Scientist: The target is a putative transcriptional regulator from Chromatiaceae, possibly just one domain of it.

Target sequence: MKPTYRLVRLAEGMGRTGLGRSAFYAAISDGFLPKPVKLGRASAWPEHELDSVVAAMIRGDSPELLRDLVRRLHAERAHCGRDIAMPG

Starting minibinder, 69 residues: MTEVERKMARFQRLSHRLEDMIERAKRDPGVKGEARRLIREGEEYVRRPSFGPSFVAMFVRFLKEAIAQ

Folding the sequences together gives this model.
């Protein structure tokens, strides 16, 4: 499967989560939203990561579960776009 | 998806009220009574199955901190 990635900027991220600017960054600090990636001098967020958090919001996930999700999303960034070739 | 949209709207309205009150409480200790009532609303929201309860709990914590000064 070939992944498709879209990055969203702050205004769209705020709209998707219903959070104001100050609250959005406070949520990042609290571990409830992923940290931005730099796009030149601007900040952006992978769409699928915000989608995952919104899904967790729909589920009503506890703070512990939400922080765990965000940790996993951050960890997956190191392998974004990499092909894992099968031996043989 | 209309049910999810209604739940999200309720979340957004409460979150905006909490965020606004946090800012007001930093500037005006006269709002403590109103802030305590909103804290109770937020705590009730978190106790029931709801959209985004972790975020409302975060806002409630911030508001409690703001009026503790």
């Amino acid at each position: 499967m070939k992944p498709t990635y879209r990055l969203v900027r702050l205004a769209e991220g705020m709209g998707r989560t219903g959070l104001g600017r100050s609250a959005f960054y406070a949520a990042i600090s609290d571990g409830f939203l992923p940290k931005p990636v730099k796009l030149g001098r601007a900040s952006a967020w992978p769409e699928h990561e915000l989608d995952s958090v919104v899904a967790a919001m729909i589920r009503g996930d506890s703070p512990e579960l939400l922080r765990d999700l965000v940790r996993r999303l951050h960890a997956e960034r190191a392998h974004c776009g990499r092909d894992i070739a099968m031996p043989g | 998806m209309t049910e999810v949209e209604r739940k999200m709207a309720r979340f957004q309205r409460l979150s905006h009220r909490l965020e606004d009150m946090i800012e007001r409480a930093k500037r005006d200790p006269g709002v403590k009574g109103e802030a305590r009532r909103l804290i109770r609303e937020g705590e009730e929201y978190v106790r029931r199955p709801s959209f985004g309860p972790s975020f409302v709990a975060m806002f409630v914590r911030f508001l409690k901190e703001a009026i503790a000064q």

Where does the binder sit?

Colleague: On a mostly helical patch with a hydrophobic centre that includes target L19, A27, F32 and M57. The binder's third helix lays F55 and M58 on it, while its first helix and the loop around F51 add further contacts. All structures and outcomes here are computed, not measured.

Scientist: What's the verdict on the binder mutation S54->A?

Colleague: Favourable: predicted binding improves, and this mutant becomes the current lead. In the third helix, serine rests against target F32 and P63 and hydrogen-bonds to the backbone of target D61. Alanine gives up that bond but keeps the packing, suggesting that a methyl group suits these nonpolar neighbours better than a hydroxyl.

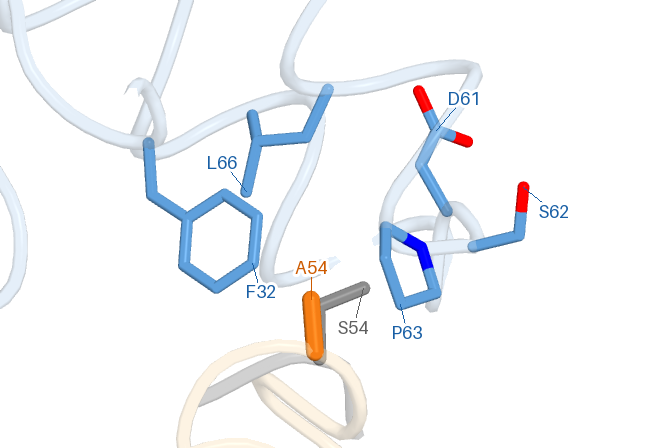
S54->A near target F32, D61 and P63, with the old side chain gray, the new one orange and target residues blue. The close-ups each come from a single predicted structure, whose polar contacts are dashed; the discussion ignores those that don't recur across predictions.

Scientist: Could F59->Q cost the binder some of its grip?

Colleague: No, the predicted grip tightens greatly, so Q59 joins the current lead. Phenylalanine, also in the third helix, lies against target A23, which glutamine only grazes. Meanwhile, binder E19 gains contact with target G20 and S22, including a hydrogen bond to the S22 backbone. Removing the ring may let the first helix settle more favourably.

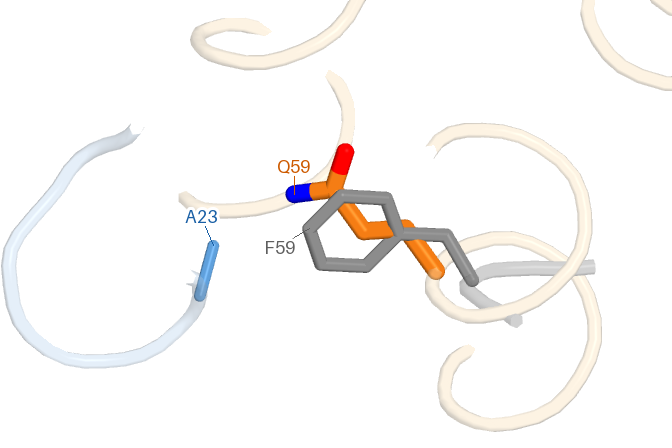
F59->Q beside target A23.

Scientist: Is the A54->I mutant a better binder than the current lead?

Colleague: No, it's predicted to be far poorer. Alanine fits against target F32 and P63, whereas the isoleucine mutant cannot be placed reliably. A larger, branched side chain probably crowds this spot.

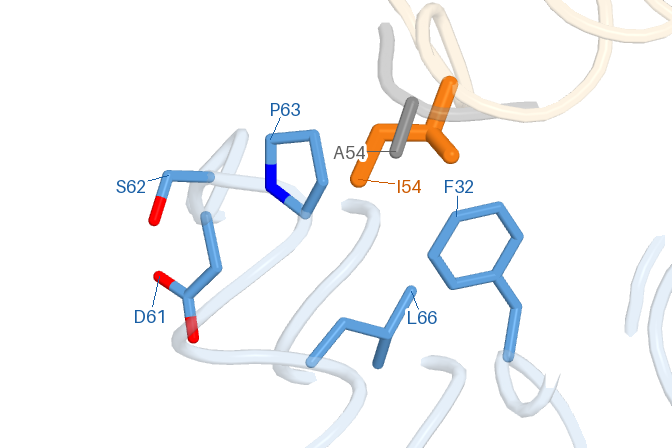
A54->I among target F32, P63 and L66.

Scientist: Describe the change in predicted affinity from A54->G.

Colleague: Predicted affinity falls sharply. Glycine merely skims target F32, D61, P63 and L66, and extra contacts from binder E19 and F55 don't compensate. Alanine stays: its methyl probably fills a small hollow, and glycine also tends to destabilize helices.

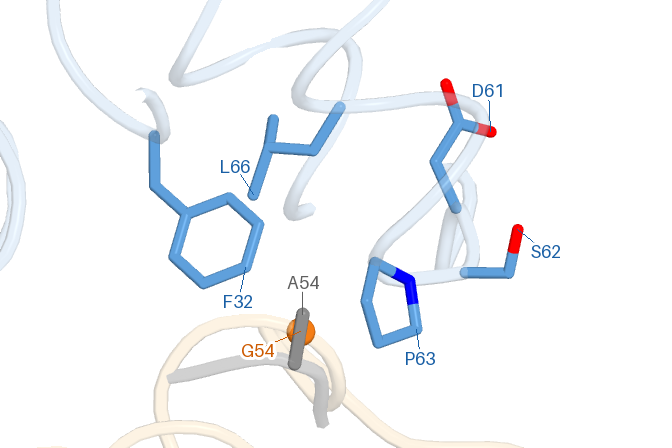
A54->G with target F32, D61, P63 and L66.

Scientist: Determine whether binding rises after E19->L in the binder.

Colleague: No, predicted binding falls steeply. This first-helix glutamate meets target G20 and S22 and hydrogen-bonds to the S22 backbone. With leucine, no dependable arrangement of the complex emerges. Its side chain cannot form that bond, which may explain the loss.

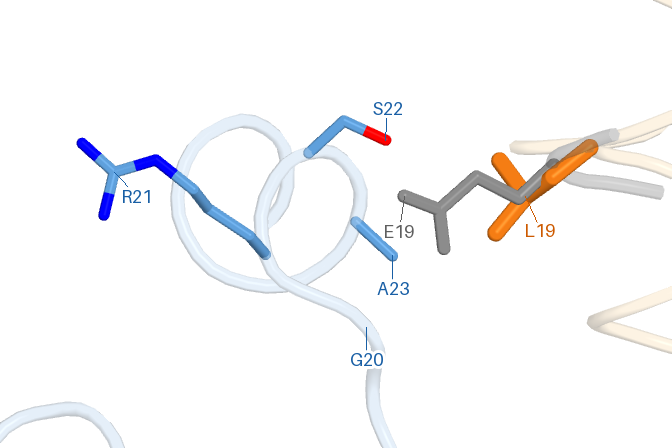
Binder E19->L near target G20, R21, S22 and A23.

Scientist: What's the verdict on E19->W?

Colleague: Unfavourable, with weaker predicted binding. Tryptophan lies against target S22, A23 and A26, but the backbone hydrogen bond is gone. Packing seems an inadequate substitute for that polar contact, and the current lead keeps glutamate.

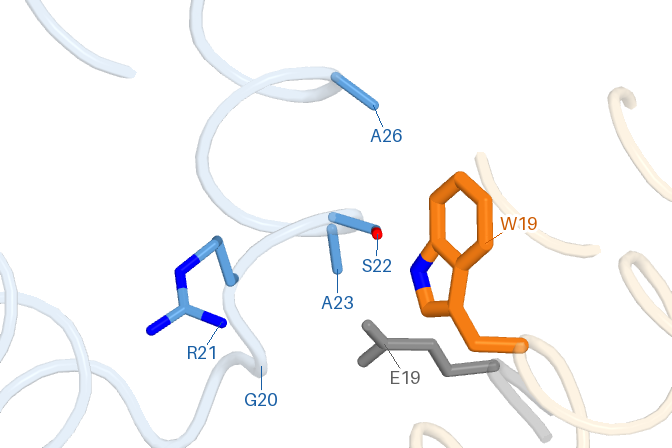
Binder E19->W beside target S22, A23 and A26.

Scientist: Could E44->D, P49->H and F62->Y together loosen the grip?

Colleague: No, the modelled grip tightens, and all three enter the current lead. In the third helix, tyrosine keeps phenylalanine's contact with target A26 and adds a hydrogen bond to target D30, whose carboxylate suits a hydroxyl partner. Binder positions 44, in the second helix, and 49, in the loop, have no consistent target contact before or after, although binder S50 gains a backbone-to-backbone hydrogen bond with target G60. No single mutation can take the credit.

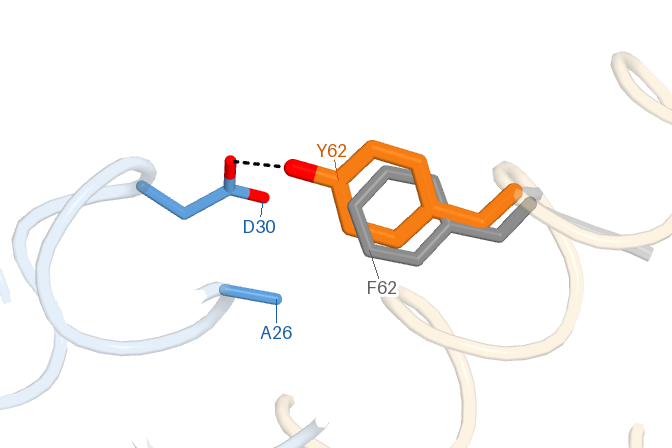
F62->Y with target A26 and D30.

Scientist: Does combining H16->T, F51->I and F55->V make a better binder than the current lead?

Colleague: No, a poorer one is predicted. Binder F55 nestles among target L19, A27, F32, M57 and L66, while valine scarcely reaches L19 and F32. Binder I51 retains the loop's packing against target M57 and I58, but T16, in the first helix, loses histidine's faint contacts, and the bond from binder S50 disappears. An underfilled hydrophobic centre is a plausible cause, though the mutations aren't separated.

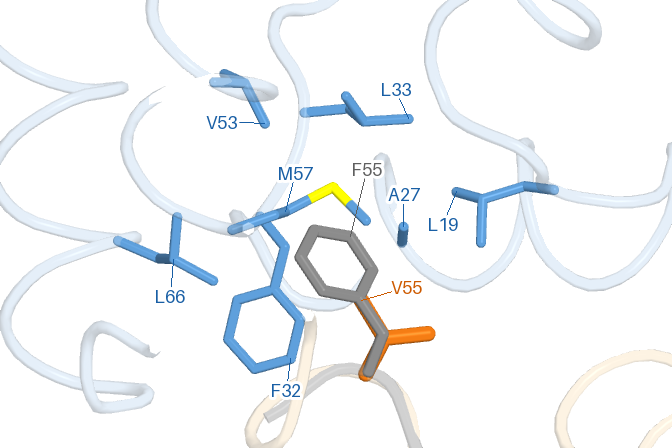
F55->V among target L19, A27, F32, M57 and L66.

Scientist: How does predicted affinity change with P53->H?

Colleague: Predicted affinity holds steady, so proline stays. Either residue, at the start of the third helix, rests on target G60. Binder S50 loses its bond to G60, while binder E19 gains bonds to the backbone of target R21 and A23, perhaps an even trade.

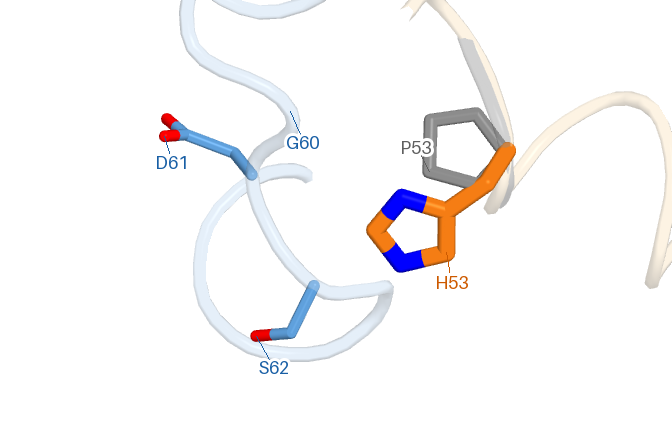
P53->H near target G60, D61 and S62.

Scientist: Does binding rise after M8->F, Q12->R and A54->E?

Colleague: No, computed binding drops a long way. In the first helix, F8 lies against target R16, T17 and G18, replacing methionine's light contacts, and R12 meets target G18 as glutamine does. Binder V4, however, loses target I58. Binder E54 keeps target F32 and P63 and adds L66, putting a charge among nonpolar side chains. That is a likely culprit, although this mutant doesn't isolate it.

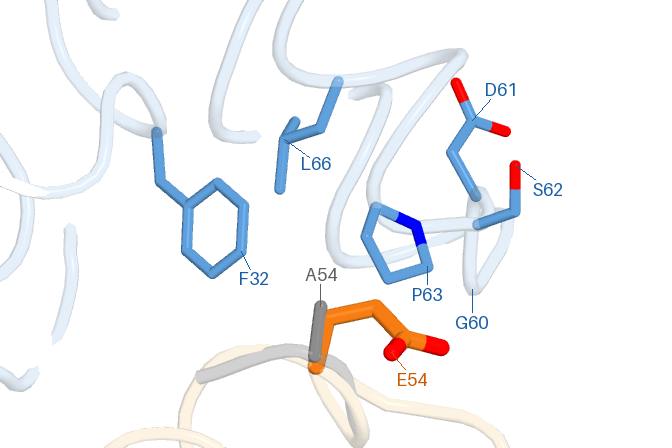
A54->E among target F32, P63 and L66.

Scientist: What's the verdict on M8->G?

Colleague: Neutral. Predicted binding is unchanged, and so is the current lead. Methionine only brushes target G15 and R16, and glycine makes no lasting contact, so there seems little to lose.

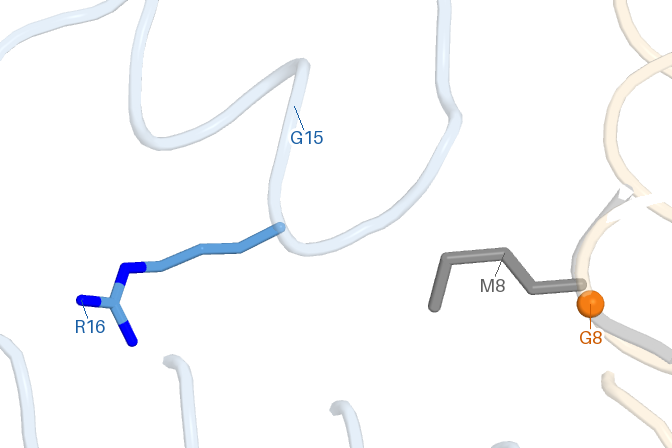
M8->G beside target G15 and R16.

Scientist: Could Q12->R, F55->Y and R61->P cost the binder some grip?

Colleague: No, the predicted grip stays about as before, and none is carried forward. Binder R12 still meets target G18. Tyrosine keeps phenylalanine's hydrophobic partners and adds a hydrogen bond to the backbone of target F32, though binder A54 loses contact with that residue. Proline removes binder R61's salt bridge to target D30 and may strain the third helix. Gains and losses might cancel.

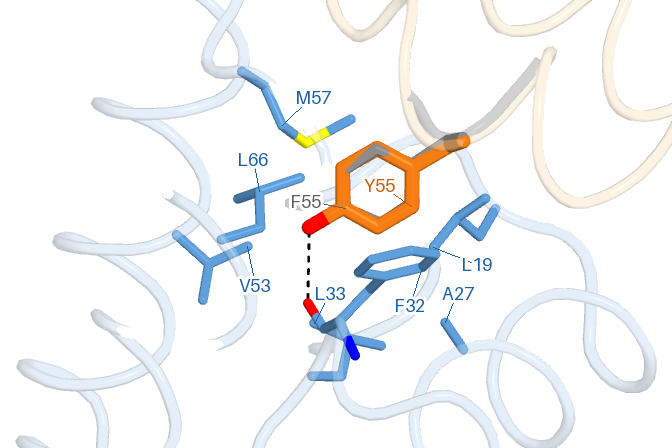
F55->Y among target L19, A27, F32, M57 and L66.

Scientist: Is the M8->L version a better binder than the current lead?

Colleague: No, they're predicted to be on par, and methionine stays. Leucine extends the contacts from target G15 and R16 to T17 and G18, but all are glancing, as befits a position on the rim.

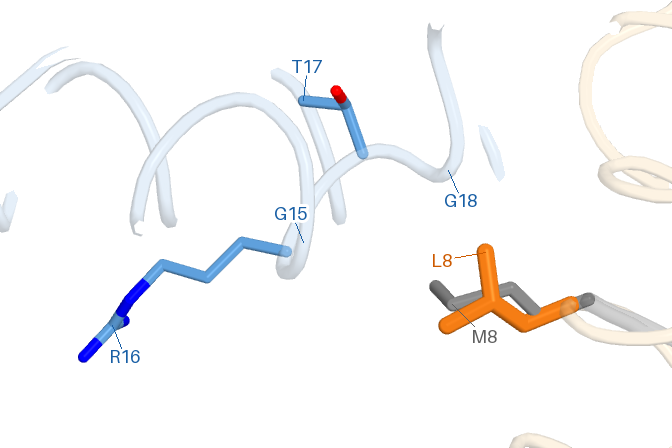
M8->L near target G15, R16, T17 and G18.

Scientist: Describe what F51->D does to predicted affinity.

Colleague: Predicted affinity falls heavily. This loop phenylalanine covers target M57 and I58, and the aspartate mutant has no trustworthy placement. A short, charged side chain is presumably a poor match for those hydrophobic residues.

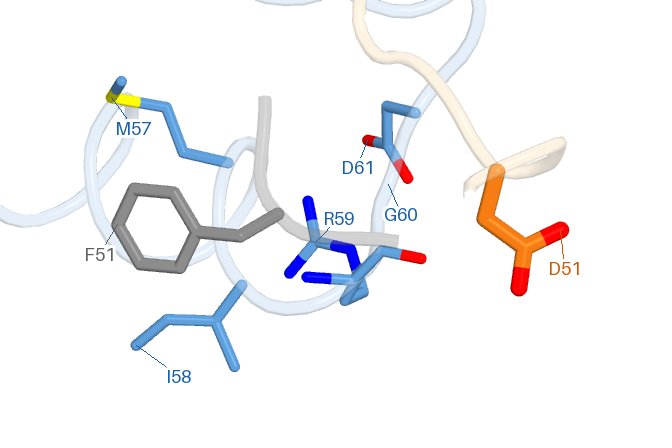
F51->D, laid onto the earlier design's pose, beside target M57 and I58.

Scientist: Determine whether binding rises after H16->F, A54->R and F55->D.

Colleague: No, it is predicted to fall drastically. In the current lead, H16 grazes target G18, L19 and G20, while A54 and F55 occupy the nonpolar surface around target F32. The mutant's position is too uncertain to assign contacts. Putting charges on that surface probably hurts, but the blame can't be apportioned.

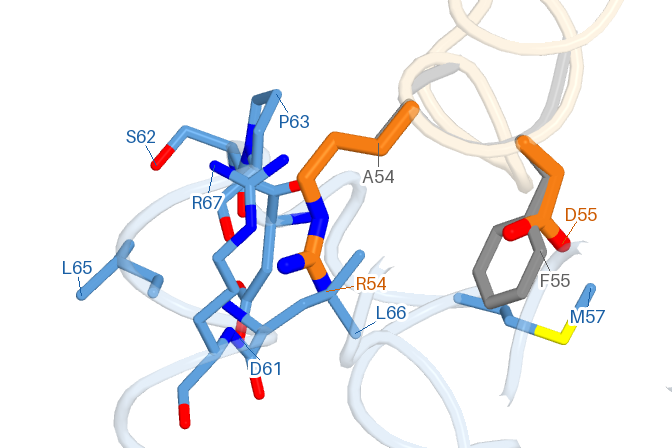
F55->D and A54->R, laid onto the earlier design's pose, near target M57, P63 and L66.

Scientist: What's the verdict on Q12->K?

Colleague: Neutral, with predicted binding about the same, so glutamine stays. Both residues lie against target G18, which has no side chain for lysine's charge to pair with.

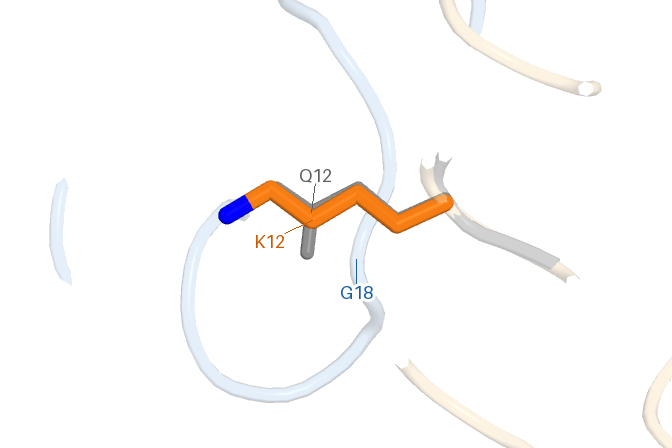
Q12->K beside target G18.

Scientist: Which design comes out best overall?

Colleague: The one carrying S54->A, F59->Q, E44->D, P49->H and F62->Y. It is predicted to bind far better than the starting design, and its interface is modelled with confidence.

Final sequence: MTEVERKMARFQRLSHRLEDMIERAKRDPGVKGEARRLIREGEDYVRRHSFGPAFVAMQVRYLKEAIAQ

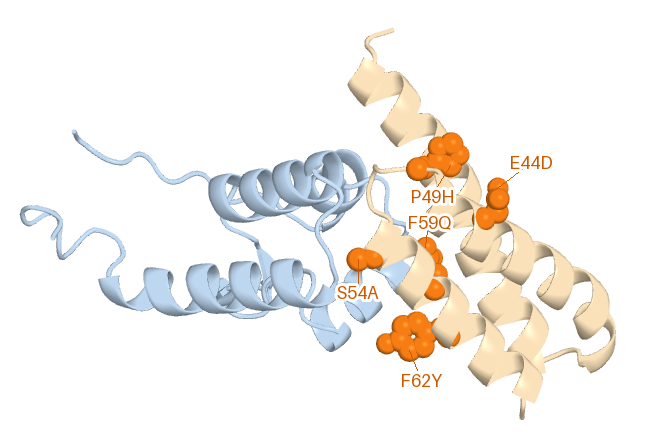
The whole final complex, with the target pale blue, the binder pale orange and side chains that differ from the start as orange spheres.

Scientist: So what does this target want from a binder?

Colleague: The predictions favour a closely fitted hydrophobic centre with polar contacts around it. Binder F51 covers target M57 and I58, and an aromatic ring at binder position 55 appears to suit the surface formed by target L19, A27, F32, M57 and L66, though that evidence comes from combined mutations. Binder V4, F11 and M58 add packing, and G52 bonds to the backbone of target M57, but their importance is untested. At binder position 54, alanine beats glycine, serine and isoleucine, and at 59, glutamine is strongly preferred to phenylalanine.

Around the edge, the favoured design has E19 hydrogen-bonding to target S22, and R61 and Y62 both engaging target D30. Binder positions 8, 12 and 53 tolerate the single mutations tried. The predictions argue against nonpolar replacements for E19, added bulk or glycine at 54, and aspartate at 51. Less directly, they also disfavour a charge at 54 or 55, or a small side chain at 55.